Side-chain changes in a nanobody modelled against a bacterial DUF1905 protein

The starting design was a nanobody (VHH) placed against a bacterial DUF1905 domain-containing protein, whose sequence here may represent a single domain. All structures and binding outcomes described below were computed, and none was measured.

Target sequence: MTSQKIKFQAKLLKNPDMDASYIEIPFDVEALFGKKRVLVDVLIDGFSYHGQLVRMKTECHILGVRREIRKSINKTYGDTVNIELKERIK

Starting nanobody sequence: EVQLVESGGGLVQPGGSLRLSCAASGRTINFYGYGWFRQAPGKGRELVASILSRTGAAYYPDSVEGRFTISRDNAKRMVYLQMNSLRAEDTAVYYCAAKSRDRGGETYKYWGQGTQVTVSS

Modelled complex:
Amino acid sequence: MTSQKIKFQAKLLKNPDMDASYIEIPFDVEALFGKKRVLVDVLIDGFSYHGQLVRMKTECHILGVRREIRKSINKTYGDTVNIELKERIK
Amino acid sequence: EVQLVESGGGLVQPGGSLRLSCAASGRTINFYGYGWFRQAPGKGRELVASILSRTGAAYYPDSVEGRFTISRDNAKRMVYLQMNSLRAEDTAVYYCAAKSRDRGGETYKYWGQGTQVTVSS
């Protein structure tokens, strides 16, 4: 169990299999959180939203970034974003 | 066959710095992520840094955040760990590890033999 806030930089990627952008997670989510899917509070370039860390057909866990979120932070694919994550309790 | 080989370990005083290198050799494999792990005698192996090959996104646990920096050079198939402000508790064997695309997902399946780092006055 962790209440730790995790910070890192990531690049916005376009997922050909999904209708949104995403970022790749640079750590082992299951090792850190004890779960394969983790609900998170996200701060992306200062914009707050609720997301989920998942690994489906991907090499690593990913975090989705919906189109409206990307537009709200004025970013496009290939741009670097600053990420802060915290596991969402409740 | 693929081989990871660490180098750059040694004896250093507290407050000192070391730079570890890891070379991947052999058959070309697309590694999507690398990690540096360490293991002190009688302890479990612990991650101290990880990096994604494509984006360079990196993660550090609190114990080394601000002191250690992982980097990679995809063209040279090299991974580095810059360790600054070393402390006695950083004494361990340090391992380079890599993960490739396969059904194992986030599992590190390629490991080096390790390099000893000793921090002592």
């Amino acid at each position: 169990m962790t209440s730790q806030k995790i910070k890192f930089q990531a690049k916005l990627l376009k997922n050909p299999d999904m209708d949104a952008s995403y970022i790749e997670i640079p750590f082992d989510v299951e090792a850190l959180f004890g779960k394969k899917r983790v609900l998170v509070d996200v701060l992306i370039d200062g914009f707050s939203y609720h997301g989920q860390l998942v690994r489906m057909k991907t090499e690593c866990h990913i975090l989705g970034v919906r189109r409206e979120i990307r537009k709200s932070i004025n970013k496009t694919y290939g741009d670097t974003v600053n990420i802060e994550l915290k596991e969402r309790i409740k | 066959e693929v081989q990871l080989v660490e180098s750059g370990g040694g004896l250093v005083q507290p407050g000192g710095s070391l730079r570890l290198s890891c070379a991947a050799s052999g058959r070309t494999i697309n590694f999507y992520g690398y990690g540096w792990f360490r293991q002190a005698p009688g302890k479990g192996r612990e991650l101290v840094a990880s990096i994604l090959s494509r984006t360079g996104a990196a993660y550090y646990p609190d114990s080394v955040e601000g002191r250690f920096t992982i980097s990679r050079d995809n063209a040279k198939r090299m991974v580095y760990l810059q360790m600054n402000s070393l402390r006695a508790e950083d004494t361990a064997v340090y391992y380079c590890a890599a993960k490739s695309r396969d059904r194992g997902g986030e599992t590190y399946k390629y490991w080096g033999q390790g390099t000893q780092v000793t921090v002592s006055s």

Residues are numbered sequentially along each chain, without an antibody numbering scheme. In the starting model, the binder's CDR2 lay across the target's strands and the loop around P26. Binder L52 rested on target E24 and P26, A57 on P26, Y59 on I6, P26 and F27, and T55 on K11 and L13. Binder S50 hydrogen-bonded to the P26 backbone, while R54 formed a hydrogen bond with target Y22 and a salt bridge with E24. CDR1 and CDR3 met a second target loop, where binder Y32 and R101 both touched E59 and binder E106 reached R55 and H61. Every change below was made in the binder, and each candidate was compared with the current lead, initially this design.

1. The changes T55E in CDR2 and E106Q in CDR3 together amounted to a predicted downgrade to binding. T55 had lain against target K11 and L13. E106 had touched target R55 and hydrogen-bonded to H61, although it also sat near the like charge of D28. Glutamine removed that charge, while glutamate at 55 introduced one where a hydrophobic leucine had been a neighbour. The candidate could not be placed reliably on the target, and the effects of the two changes could not be separated.

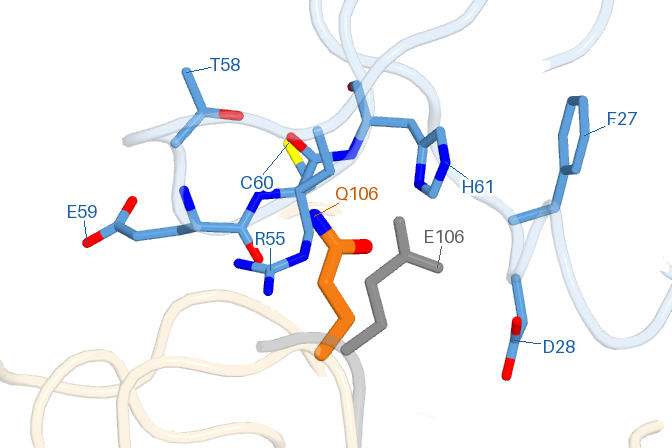
E106Q, laid onto the earlier design's pose near target D28, R55 and H61, with the old side chain in gray, the new one in orange and the target's residues in blue. Only one of the repeated predictions is pictured each time, with dashes for its possible hydrogen bonds; the text goes by what most predictions agree on, which may be fewer bonds.

2. With L52I and R54P, both in CDR2, the modelled association with the target seemed to deteriorate. L52 had rested on target E24 and P26, and R54 had bonded to Y22 and E24. Proline can supply neither of the arginine's interactions and restricts the backbone, while isoleucine moves a branch closer to the main chain. Either might have disturbed the loop, but no dependable pose emerged to distinguish them.

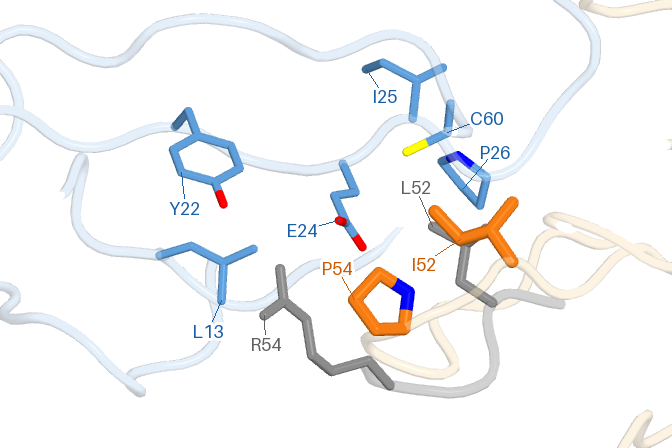
L52I and R54P, with target Y22, E24 and P26.

3. With A57S installed in CDR2, the nanobody was predicted to be a far superior binder. Alanine had only touched target P26. Serine kept that contact and added a hydrogen bond to the backbone of Q9, in a target strand. The gain probably came from a hydroxyl that could reach a backbone partner while adding very little bulk. This candidate became the current lead; in its model, binder R54 lay against target L13 while still pairing with E24, and binder Y59 also reached L32.

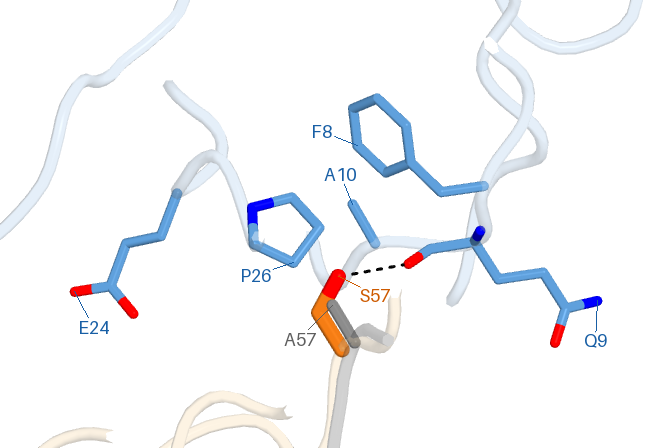
A57S, with target F8, Q9, A10 and P26.

4. The CDR1 change Y32R represented a large downgrade to predicted binding. The tyrosine had lain against target E59 and hydrogen-bonded to its backbone. Arginine might seem a natural partner for that glutamate, yet the model found no convincing arrangement of the complex. A flexible, charged chain was apparently a poor substitute for the flat ring.

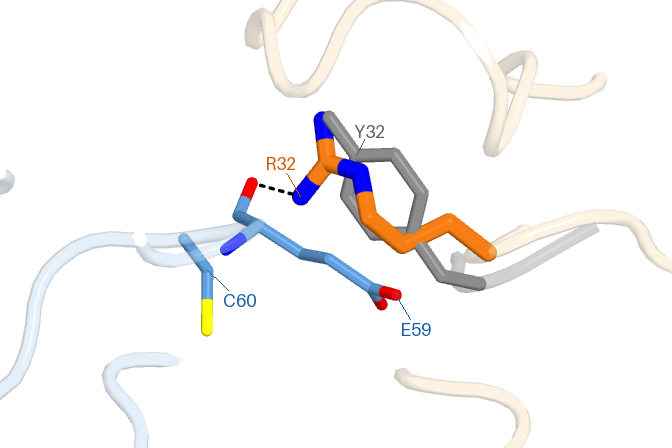
Y32R, with target E59 and C60.

5. With Y32D at the same position, the computed association deteriorated sharply. Aspartate still touched target E59, but it lost the backbone hydrogen bond and brought two negative charges together. Elsewhere, binder Y59 lost contact with target L32. Repulsion may have contributed, but since arginine had also fared badly, loss of the aromatic ring was the simpler shared explanation.

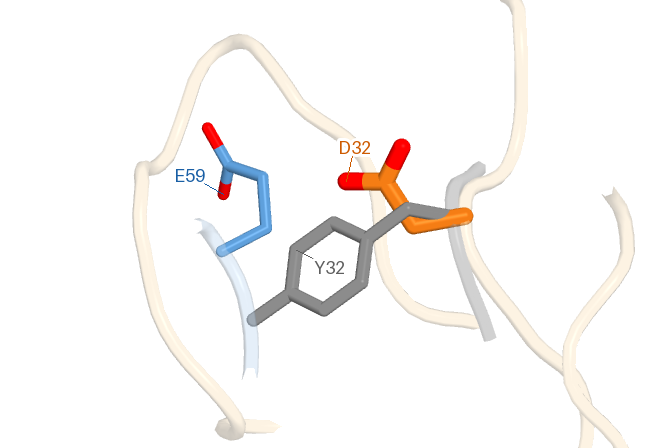
Y32D, with target E59.

6. With R54A installed in CDR2, the candidate was expected to be a far inferior binder. The arginine had lain along target L13 and formed a salt bridge with E24, whereas alanine kept no consistent contact with the target. As a single change, this suggested that the reach of the side chain, its positive charge or both mattered at position 54.

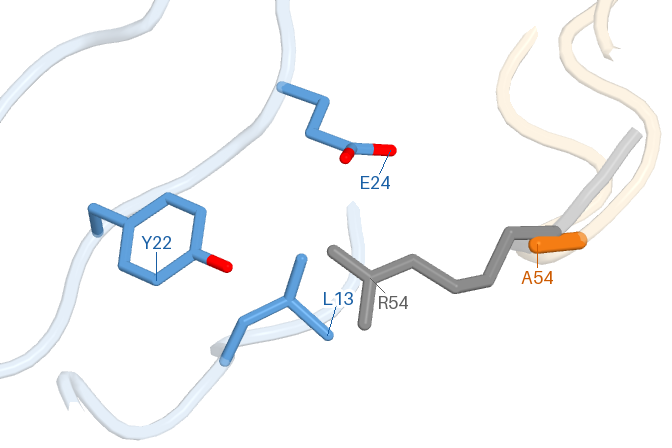
R54A, with target L13, Y22 and E24.

7. R54L and A58L, made together in CDR2, were a large predicted downgrade. Leucine at 54 offered a hydrophobic surface for target L13 but no charge for E24. A58 had only grazed target F8, Q9 and P26, and a larger residue may have found little room there. The pose was uncertain, so crowding remained conjecture, and the loss of the arginine could have been enough by itself.

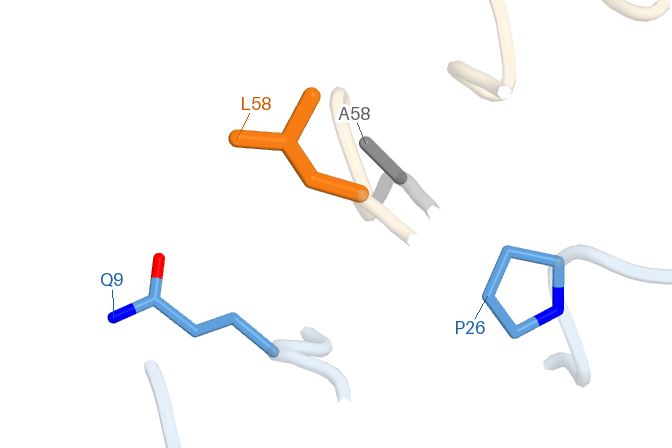
A58L, with target Q9 and P26.

8. With L52I in CDR2 and R101Y in CDR3, the predicted association weakened greatly. Isoleucine retained the leucine's contacts with target E24 and P26. The tyrosine, however, only brushed target E59, against which R101 had both rested and formed a salt bridge. The contacts pointed to position 101 as the likelier cause, although neither change was tested alone.

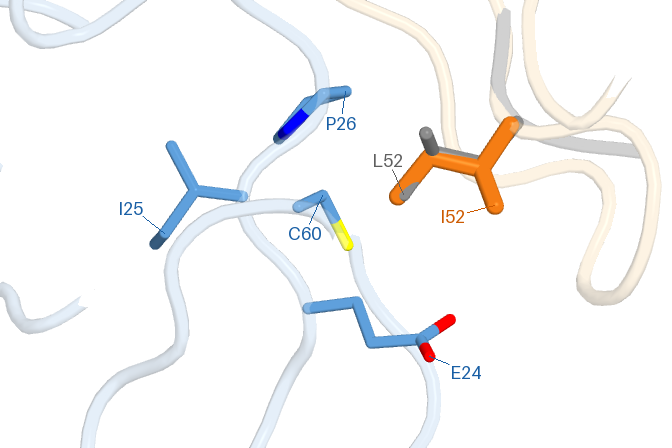
L52I, with target E24, P26 and C60.

9. With Y59D installed in CDR2, the model described a much poorer binder. The tyrosine had covered a hydrophobic patch formed by target I6, P26, F27 and L32. Aspartate is too short to span such a surface and is costly to remove from water, which probably explained why no reliable pose was obtained.

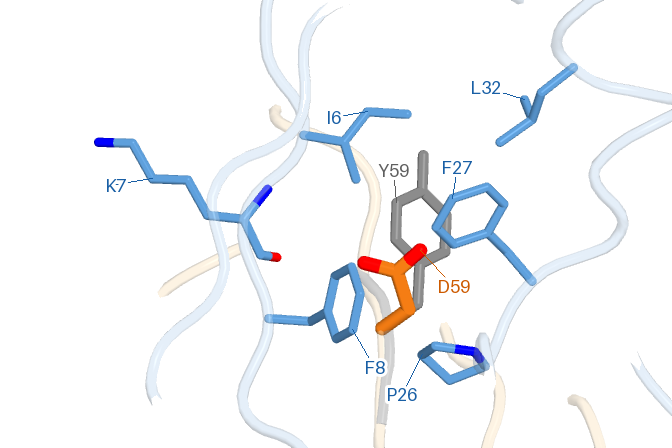
Y59D, laid onto the earlier design's pose, with target I6, P26, F27 and L32.

10. The pairing of Y32M in CDR1 with R54Y in CDR2 counted as a large downgrade to computed binding. It removed both the ring that had lain against target E59 and the positive charge that had paired with E24. Methionine is hydrophobic but lacks a flat face, and tyrosine cannot form a salt bridge. The complex was poorly defined, and either substitution could have been responsible.

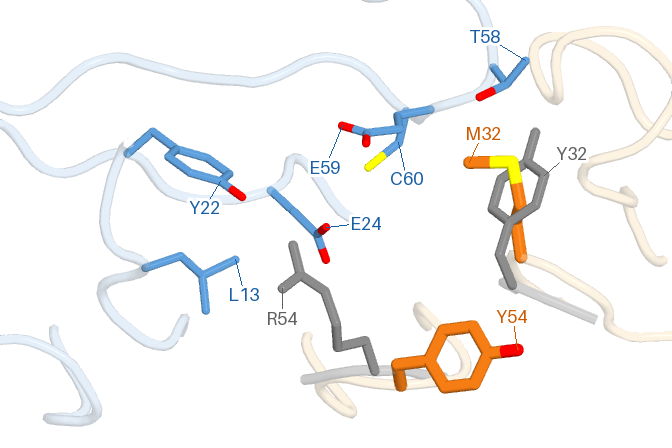
Y32M and R54Y, with target L13, E24, E59 and C60.

11. With S57Y in CDR2, the modelled association seemed to deteriorate severely. Serine had touched target P26 while bonding to the backbone of Q9. Tyrosine also carries a hydroxyl, but at the far end of a large ring, where it would be unlikely to make the same bond. The candidate had no trustworthy pose, consistent with a site too confined for the ring.

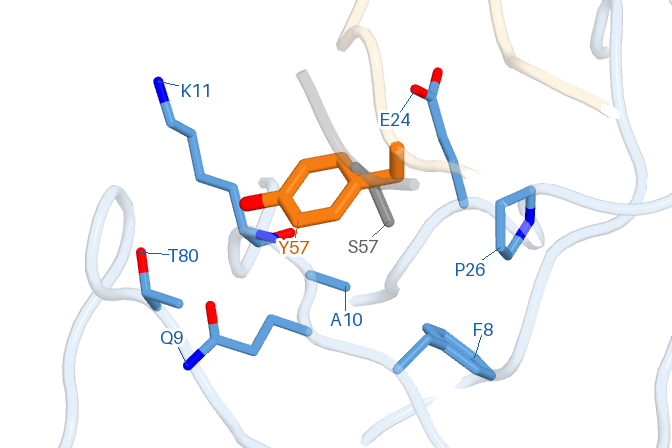
S57Y, with target F8, Q9, E24 and P26.

12. With S57T installed instead, the nanobody was predicted to be a far inferior binder. Threonine could in principle have offered the same hydroxyl to the target's Q9 backbone, yet the complex again could not be modelled with confidence. Its extra methyl group may have crowded the space near target P26 or turned the hydroxyl away. Position 57 thus appeared to favor a side chain that was both very small and able to hydrogen-bond.

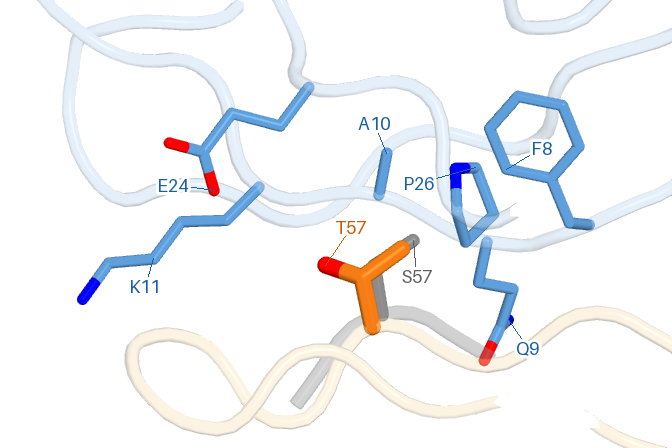
S57T, with target F8, Q9, A10 and P26.

13. Y32F and G33M, neighbours in CDR1, together made a large upgrade to predicted binding. Phenylalanine gave up the hydrogen bond to the backbone of target E59 but lay against both E59 and C60. Methionine reached target P26 and F27 from a position where glycine had made no lasting contact, plausibly filling a gap beside these hydrophobic residues. Elsewhere, binder L52 gained contact with target C60 and binder K99 formed a salt bridge with D28. Binder E106 lost its contacts with target R55 and H61, along with its unfavorable proximity to D28. The candidate became the current lead, with both changes carried forward alongside A57S.

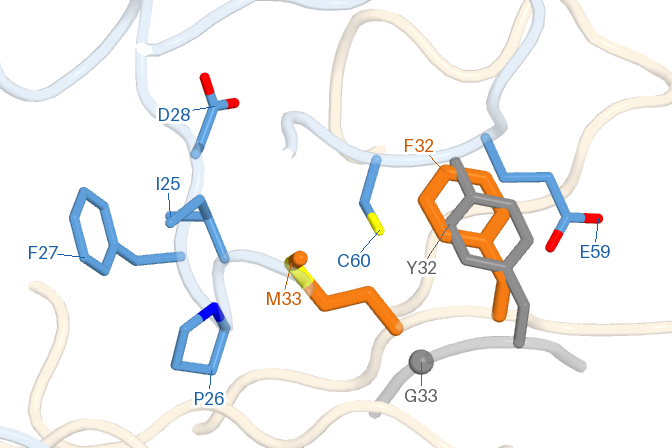
Y32F and G33M, with target P26, F27, D28, E59 and C60.

14. With L52F in CDR2 and G105S in CDR3, the computed association fell away sharply. L52 had fitted against target E24, P26 and C60, where a phenyl ring may have been too bulky. G105 had been at the margin of target R55 and E59, and serine could have limited the backbone shapes open to that loop. Without a credible pose, neither explanation could be preferred.

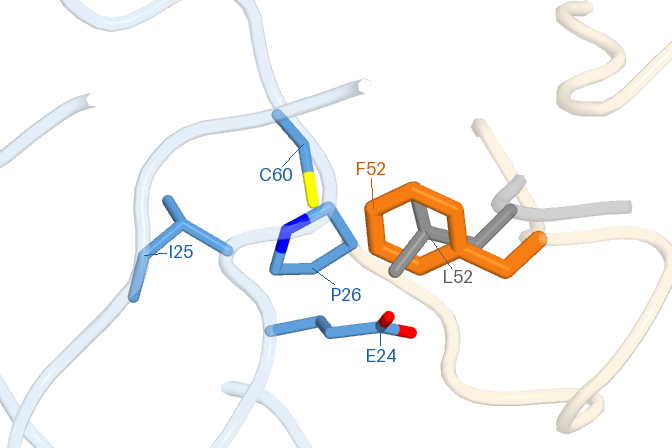
L52F, with target E24, P26 and C60.

15. With the reversion F32Y installed in CDR1, the candidate was expected to be an equivalent binder. Tyrosine kept the contacts with target E59 and C60 and restored the hydrogen bond to the E59 backbone, while a backbone hydrogen bond from binder G104 to target R55 disappeared. The hydroxyl therefore seemed optional. Because this candidate retained M33, it also identified G33M as the main source of the gain in candidate 13. The current lead kept F32.

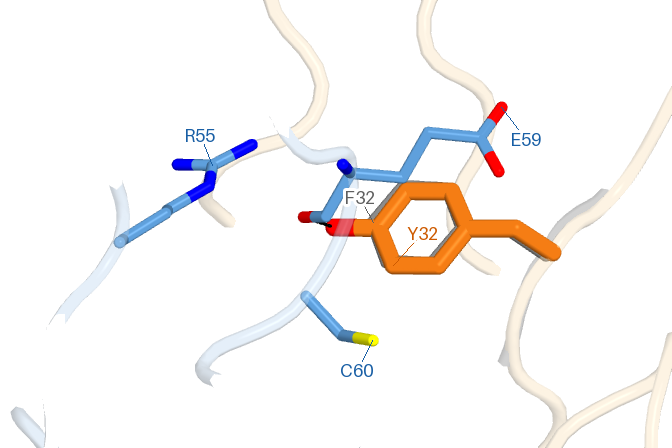
F32Y, with target R55, E59 and C60.

16. R54K in CDR2 and K99E in CDR3 were jointly about neutral for predicted binding. Lysine at 54 formed a salt bridge with target E59 in place of the arginine's contacts with L13 and E24. Glutamate at 99 still touched target D28, but a salt bridge became a meeting of like charges. Binder M33 shifted from target P26 toward D28, binder R101 came against the similarly charged R55, and binder G104 lost its bond to R55. These contacts did not readily explain the even result, although it suggested that neither original salt bridge was indispensable. The current lead was retained.

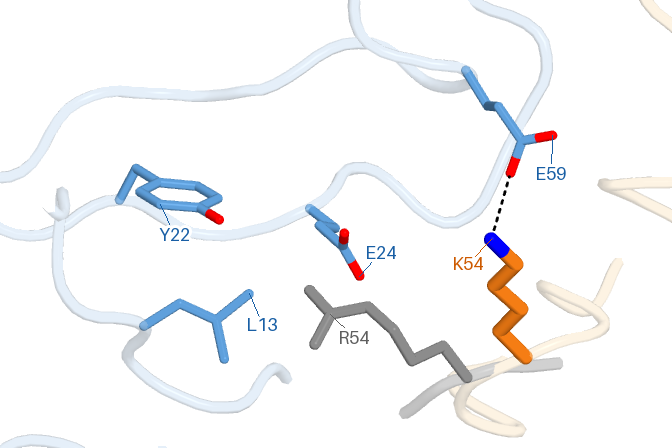
R54K, with target L13, E24 and E59.

17. With S50V in CDR2, the modelled association deteriorated greatly. Valine touched target P26 but could not reproduce the serine's hydrogen bond to its backbone. Binder M33 also lost contact with P26, and binder R101 with target E59. The branched, nonpolar side chain probably both removed a polar anchor and displaced its neighbours.

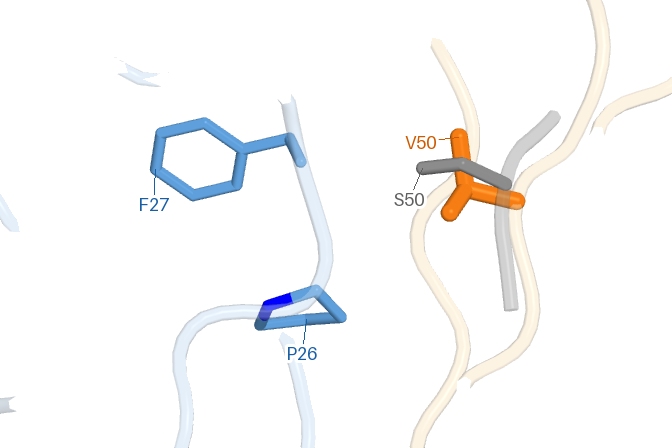
S50V, with target P26 and F27.

The best design overall was candidate 13, carrying Y32F, G33M and A57S. Its interface was modelled with confidence, and its predicted binding was far better than that of the starting design.

Final nanobody sequence: EVQLVESGGGLVQPGGSLRLSCAASGRTINFFMYGWFRQAPGKGRELVASILSRTGSAYYPDSVEGRFTISRDNAKRMVYLQMNSLRAEDTAVYYCAAKSRDRGGETYKYWGQGTQVTVSS

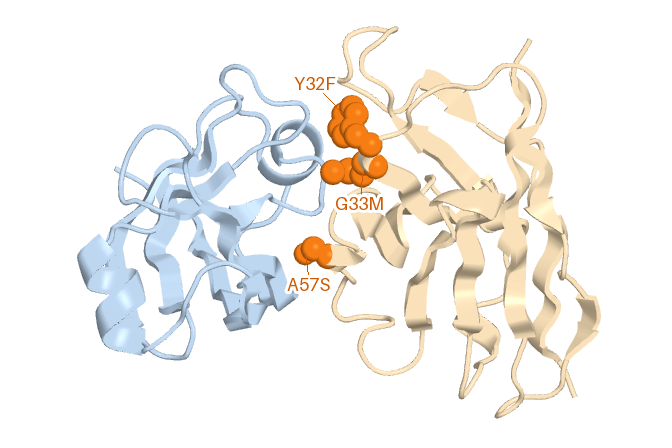
The whole final complex, with the target in pale blue, the binder in pale orange and the side chains that differ from the start as orange spheres.

The predictions favored a binder that closely surrounded target P26 and F27. This meant methionine at binder position 33 and an aromatic ring at 59, extending over target I6 and L32. Leucine at 52 completed the packing, although its replacements were only tried alongside other changes. Serines at binder positions 50 and 57 supplied small hydroxyl-bearing side chains for the target backbone at P26 and Q9.

Around this centre, the predictions favored phenylalanine or tyrosine at binder position 32, against target E59 and C60, and a long, positive side chain at 54 within reach of a target glutamate. Binder R101 against target E59 had more tentative support, and the salt bridge from binder K99 to D28 appeared dispensable, at least alongside R54K. The changes to avoid, on this computed evidence, were charged replacements for the rings at 32 and 59, loss of the positive charge at 54, and branched or bulky residues in place of the two serines.